How does a small helical protein grip a surface where aromatic rings and small hydrophobic side chains lie beside a lysine and an aspartate? Covering nonpolar atoms releases ordered water, but burying a charge without a partner is costly. That is the problem at this site on ribosome-recycling factor from Bifidobacterium longum.

The target sequence: MSLIDQAKEQMAKTVENTKENFSGIRTGRANPALLNGITVDYYGAPTPIKAVASIGVPEPRTLSVTPFDASQAGAVEKALRNSDLGISPNRDGNVIRLTMPELTEDRRKEYVKLAKGKAEDGKVAVRNIRRKTKETIDKAVKDGEMGEDEGDRLLKDLDKVTKSVTDEIDTLLETKQKEIMEV

The starting design, a 68-residue minibinder: SLPMTPSERRHLEELEANIRRLRARLREEERRHGRDGPGVREIRQDLADFQLAYRALMNHLRRRARRQ

Here is the predicted structure of the unmutated complex.
Amino acid sequence: MSLIDQAKEQMAKTVENTKENFSGIRTGRANPALLNGITVDYYGAPTPIKAVASIGVPEPRTLSVTPFDASQAGAVEKALRNSDLGISPNRDGNVIRLTMPELTEDRRKEYVKLAKGKAEDGKVAVRNIRRKTKETIDKAVKDGEMGEDEGDRLLKDLDKVTKSVTDEIDTLLETKQKEIMEV
Amino acid sequence: SLPMTPSERRHLEELEANIRRLRARLREEERRHGRDGPGVREIRQDLADFQLAYRALMNHLRRRARRQ
């Protein structure tokens, strides 16, 4: 694996981490992942809700939770009500609905600022990978392990990859900002 | 052989179906991306969650049967 391929792989991992950080910013859209970490007391075992209920998104801000076993509907509703979601479940027979509130304008601005910070952290990590890779290339040239023309070529390739990855992070941020502002 | 209500049987069948489905997905993802790919880890977590529910239900049913 070349030095540029290694840098690409490390930068791609940083992009994936940035995507994960963005997904943690709640935008008011329903997502089954919001229920990750909520457990139900299932025959004495704290059991993740996805293993005891089907989770659907019937409408953009609504989660539906349908227990596989109807006798467990009360336990599932209780777990949802007692969770840190801050949303009161609405039970209709065997289906439990969670409706996400729309963000206030002040909250949207706060989340845009948070997203900008997460994107900047990602770009810093990318620049650190570039710096370390450049140091390795420069050392190889100095030590005679690589010709000066080959070193120059690799540095140009590294700069192209770095720009491509930072542009990708900027695009992800723009998409997230639009999602938060709903514009 | 193990007594269970129709509701319990349906939930058991759902757990078994999900475990079977996730095992098939895991084999395919391991073939495509190797055993340490990030998608593989997520599928393993989901599989463990369904297996936990399966064991909890089976332990409950066995305890109840022993009391009868």
């Amino acid at each position: 694996m070349s030095l540029i391929d290694q840098a690409k792989e490390q930068m791609a991992k940083t992009v994936e981490n940035t995507k994960e950080n963005f997904s943690g910013i709640r935008t008011g859209r329903a997502n089954p992942a919001l229920l990750n970490g909520i457990t139900v007391d299932y025959y004495g075992a704290p059991t993740p809700i996805k293993a005891v209920a089907s989770i659907g998104v019937p409408e953009p801000r609504t989660l539906s939770v349908t227990p596989f076993d109807a006798s467990q509907a009360g336990a599932v509703e209780k777990a949802l009500r007692n969770s840190d979601l801050g949303i009161s479940p609405n039970r209709d027979g065997n289906v439990i609905r969670l409706t996400m509130p729309e963000l206030t304008e002040d909250r949207r601005k706060e989340y845009v600022k948070l997203a900008k910070g997460k994107a900047e952290d990602g770009k810093v990590a990318v620049r650190n990978i570039r710096r370390k890779t450049k140091e390795t290339i420069d050392k190889a040239v100095k030590d005679g392990e690589m010709g000066e023309d080959e070193g120059d070529r690799l540095l140009k390739d590294l700069d192209k990859v770095t720009k491509s990855v930072t542009d990708e992070i900027d695009t992800l941020l723009e998409t997230k900002q639009k999602e938060i502002m709903e514009v | 052989s193990l007594p269970m209500t129709p509701s319990e049987r349906r939930h058991l069948e759902e757990l078994e179906a999900n475990i079977r489905r996730l095992r098939a997905r895991l084999r395919e993802e391991e073939r495509r991306h190797g055993r340490d790919g990030p998608g593989v880890r997520e599928i393993r977590q989901d599989l463990a969650d369904f297996q936990l529910a399966y064991r909890a239900l089976m332990n409950h049913l066995r305890r109840r049967a022993r009391r009868q």

Every structure and binding effect described here is computed, and none is measured. Each mutant is compared with its parent, the best design so far. Residues belong to the binder unless marked as the target's.

Binder D49 rests against target P48, and A53 against target Y42, both from the second helix. What happens with D49→E and A53→S together?

Result: Predicted affinity decreases, and the parent stays. The mutant cannot be placed reliably on the target. A longer acid or a hydroxyl at a nonpolar contact could be responsible, but the two are not separated.

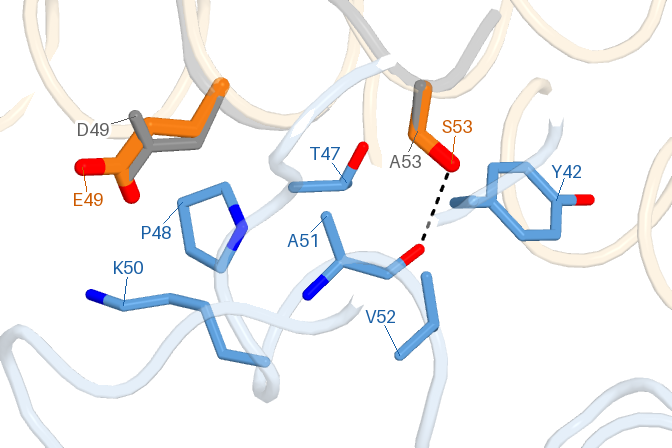
D49→E and A53→S near target Y42, P48 and A51, with old side chains gray, new ones orange and target residues blue. These views use one predicted model apiece and draw its polar contacts as dashes; the description keeps to bonds found in a majority of the models.

On the first helix, E14 lies against target F68. How does E14→I fare?

Result: The mutant is predicted to bind more tightly and becomes the parent. I14 touches the same ring, and a branched hydrocarbon probably suits phenylalanine better than a charged side chain does.

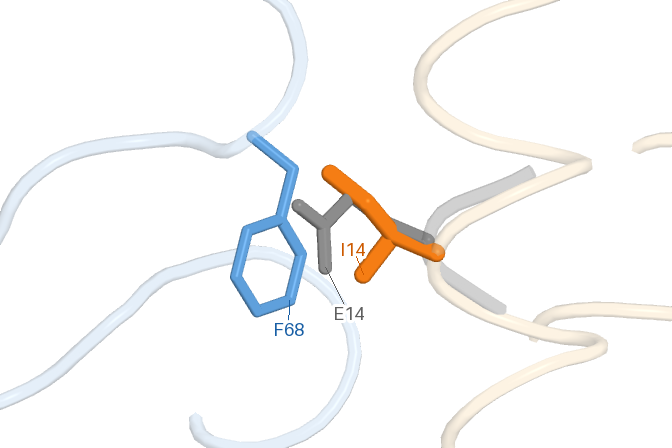
E14→I beside target F68.

E8 only grazes target Y43 and D69. What does E8→Y do?

Result: Predicted binding is greatly reduced, so E8 stays. No dependable arrangement of the complex emerges. A bulky, rigid ring may be hard to accommodate at this edge.

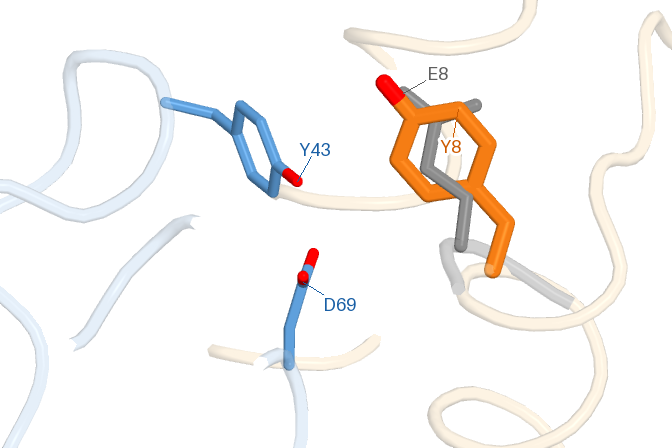
E8→Y beside target Y43 and D69.

In the current parent, A53 lightly touches target Y42, T47 and A51. What follows from A53→F?

Result: The calculation strongly disfavors it, and alanine is kept. The binder no longer docks convincingly. Light contact with several neighbors probably signals a narrow space, with room for a methyl group but not a phenyl ring.

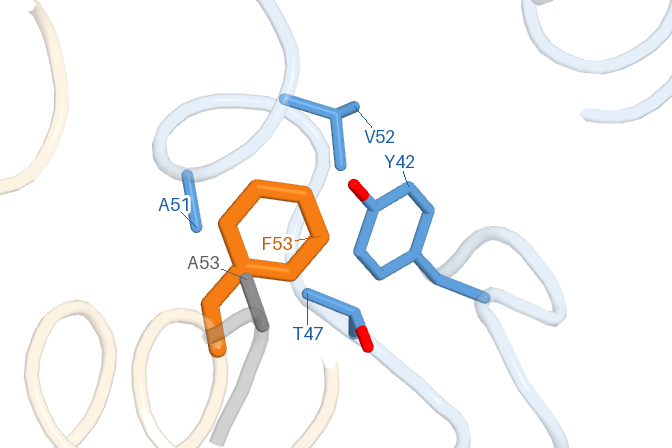
A53→F among target Y42, T47, A51 and V52.

R10 brushes target F68, while A56 sits on target Y42. What comes of R10→N with A56→V?

Result: Predicted affinity increases, and both edits enter the parent. N10 hydrogen-bonds to the backbone of target F68, and V56 reaches target A45 as well as Y42. Either the polar bond or the extra nonpolar coverage could help, and this mutant cannot tell us which.

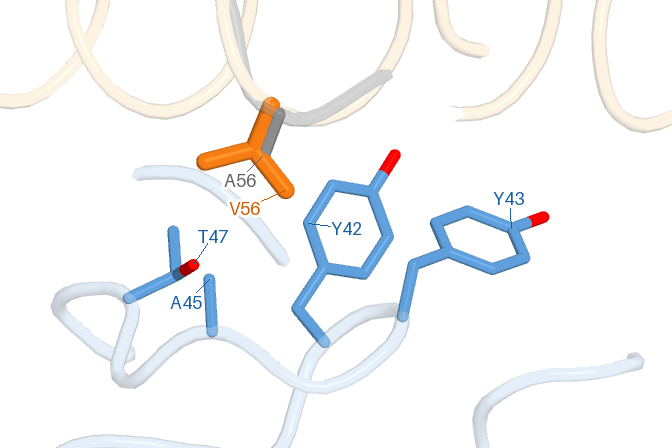
A56→V near target Y42, Y43, A45 and T47.

L15 just reaches target A51, and R62 has no lasting contact with the target. How do L15→M and R62→Y compare with the parent?

Result: The mutant is predicted to bind more weakly and is set aside. M15 meets target Y42, Y62 finds no steady partner, and the N10 hydrogen bond disappears. Methionine may nudge the first helix, though neither edit is isolated.

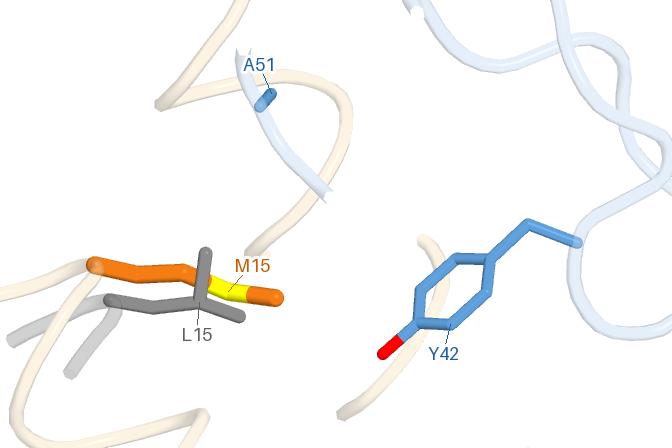
L15→M near target Y42 and A51.

R67, near the binder's C-terminus, makes no persistent target contact. What is the effect of R67→A?

Result: Predicted binding is essentially unchanged, and the edit is not kept. A67 also stays clear of the target, which probably explains the outcome. Elsewhere S7 settles against target D69, without evident benefit.

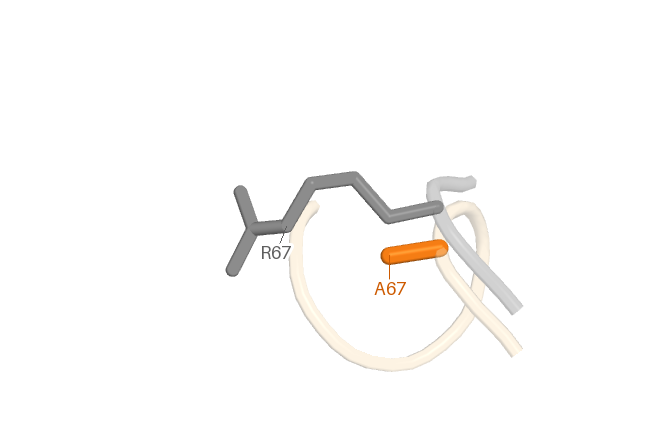
R67→A, with no target residue close enough to draw.

Return to E8, at the fringe of target Y43 and D69. What if its charge is reversed by E8→K?

Result: Predicted affinity stays about level, and the parent stands. K8 forms a salt bridge with target D69 and both touches and hydrogen-bonds to target Y43, while N10 loses its hydrogen bond. The changes may cancel, and exposed salt bridges often add little because water already serves both charges well.

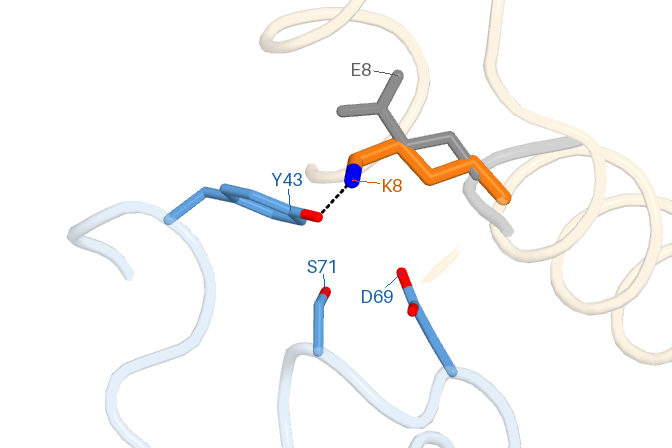
E8→K near target Y43, D69 and S71.

H11 nestles among target Y42, V52, F68 and D69, hydrogen-bonding to that tyrosine and to the backbone of target A51. D46 forms a salt bridge with target K50. What do H11→W and D46→W bring?

Result: Predicted affinity decreases sharply, and both are discarded. The calculation finds no trustworthy bound position. Tryptophan is probably too large for the histidine's niche, and it cannot replace aspartate's charge, but the share of each edit is unknown.

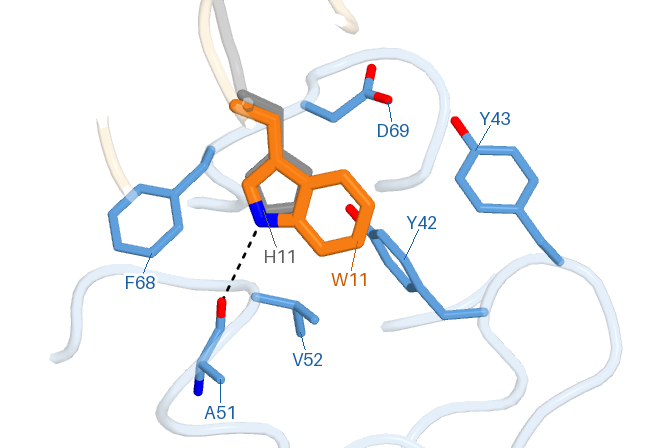
H11→W among target Y42, A51, V52, F68 and D69.

F50 covers target A51, and V56 meets target Y42 and A45. Where do F50→I and V56→I lead?

Result: The pair is heavily disfavored by the calculation and is dropped. Both isoleucines keep the old partners, I56 adds target T47, and L15 gains target F68. However, N10 and H11 lose their hydrogen bonds to the target backbone, and H11 leaves target V52. Reshaping the second helix may therefore unseat the first.

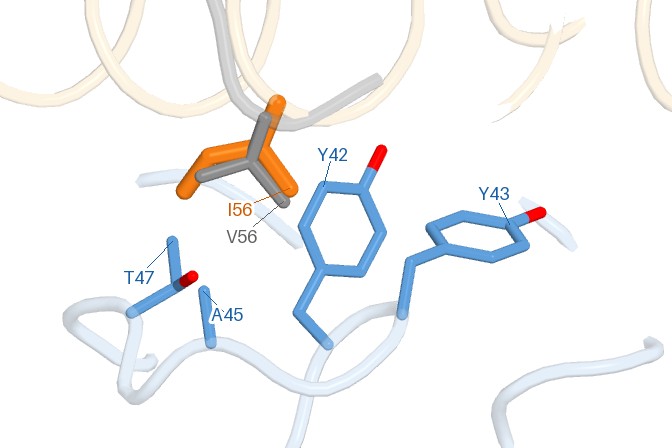
V56→I near target Y42, Y43, A45 and T47.

One turn beyond V56 and its target partners Y42 and A45, H60 leans on target Y43. What about V56→L with H60→F?

Result: Predicted binding is reduced, and the parent is retained. The new residues touch the same partners, but A53 gains contact with target Y42 as L57 loses it. The larger side chains may shift how the helix lies across that ring.

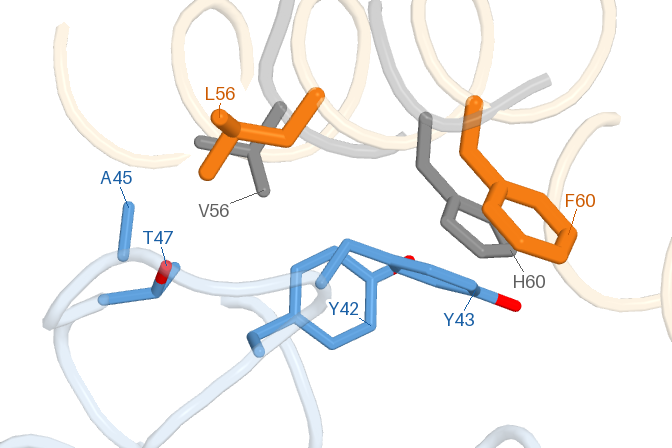
V56→L and H60→F near target Y42, Y43 and A45.

D49 contacts target P48, and L52 skims target P46 and P48. How does the calculation treat D49→R with L52→E?

Result: The mutant is predicted to bind far more weakly, so neither edit is kept. R49 still touches the proline but brings positive charge close to target K50, while E52 has no steady contact. Repulsion is a plausible cause, perhaps compounded by losing leucine's nonpolar surface.

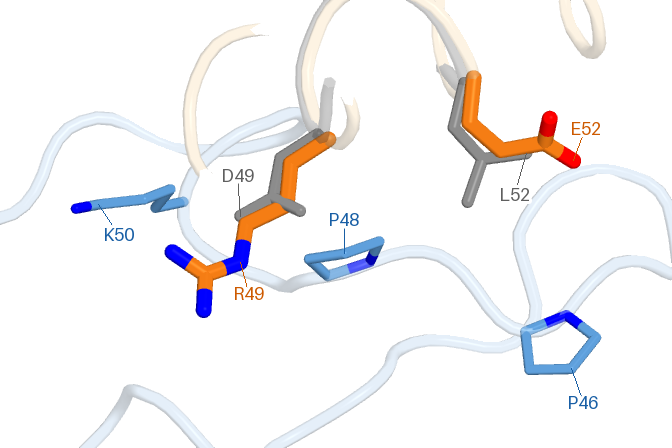
D49→R and L52→E near target P46, P48 and K50.

L15 has a glancing contact with target A51, and L57 spans target Y42 and Y43. What should we expect from L15→D and L57→I?

Result: Predicted affinity decreases, and both leucines stay. The new side chains have the same partners, so the contacts offer no explanation. A carboxylate near nonpolar surface could be costly, as could isoleucine's lower preference for helices.

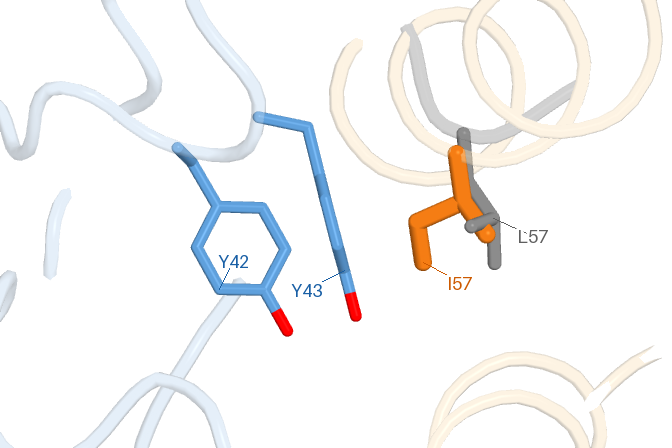
L57→I beside target Y42 and Y43.

I14 rests on target F68. What happens with I14→S?

Result: The calculation disfavors serine, and I14 remains. S14 still touches the ring. Since both glutamate and serine fare worse than isoleucine, the likely preference here is for a substantial nonpolar surface.

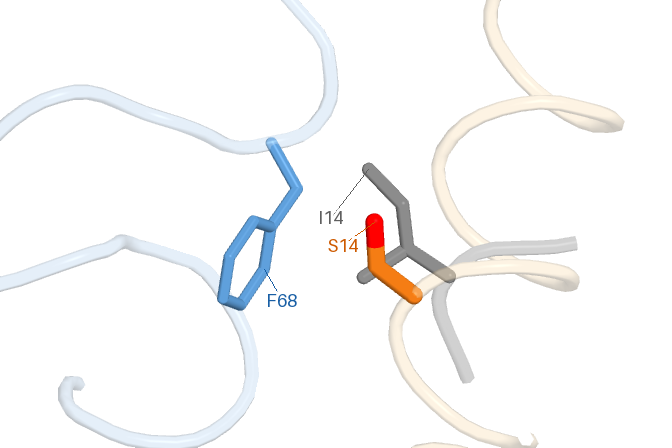
I14→S beside target F68.

S7, near the start of the first helix, makes faint contact with target D69. What does S7→G change?

Result: Predicted binding is improved, and G7 joins the parent. Glycine lightly touches target F68 and D69, while H11 no longer lies against that aspartate. These contacts do not clearly explain the gain, although removing a side chain may let the helix sit more comfortably beside the target loop.

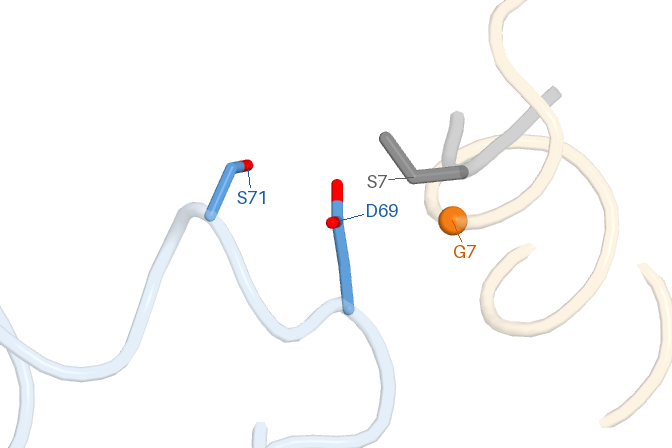
S7→G near target D69 and S71.

N10 hydrogen-bonds to the backbone of target F68. How does N10→W fare?

Result: Predicted binding is about the same, and N10 is retained. W10 merely grazes target F68, while D49 gains contact with target K50 and L52 with target P48. Either these compensate or the hydrogen bond is worth little.

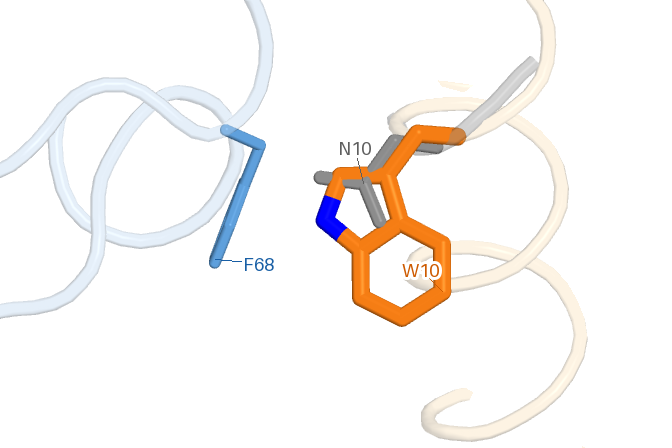
N10→W beside target F68.

The best design carries S7→G, R10→N, E14→I and A56→V. The calculation favors it strongly over the start and models its interface with confidence.

Its sequence: SLPMTPGERNHLEILEANIRRLRARLREEERRHGRDGPGVREIRQDLADFQLAYRVLMNHLRRRARRQ

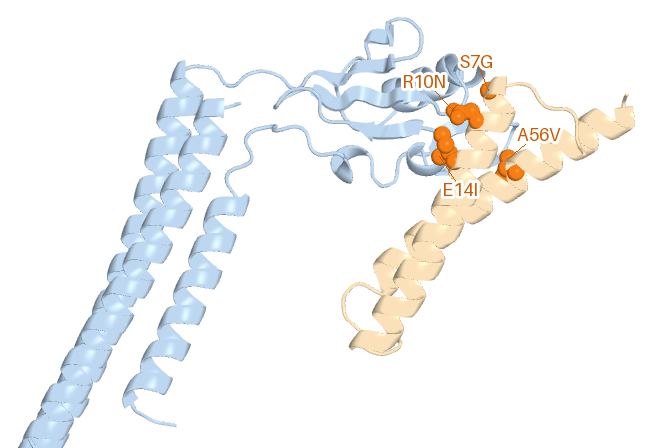
The whole final complex, with the target pale blue, the binder pale orange and side chains that differ from the start as orange spheres.

What, then, does this target want? On the first helix, the predictions favor a hydrophobic side chain at 14 against target F68, and glycine over serine at 7. They favor designs that keep H11 in its niche, hydrogen-bonded to target Y42 and the backbone of target A51. Position 10 accepts asparagine or tryptophan, and position 8 accepts either charge but not tyrosine.

On the second helix, the favored pattern is a small residue at 53, with V56, L57 and H60 lying across target Y42 and Y43, and F50 over target A51. An acid at 46 pairs with target K50, and D49 rests on target P48. Much of this comes from paired edits, so individual requirements are less certain. The predictions argue against a large ring at 53 and polar residues at 14 and, more tentatively, against positive charge near target K50 or any repacking that pulls H11 from its partners.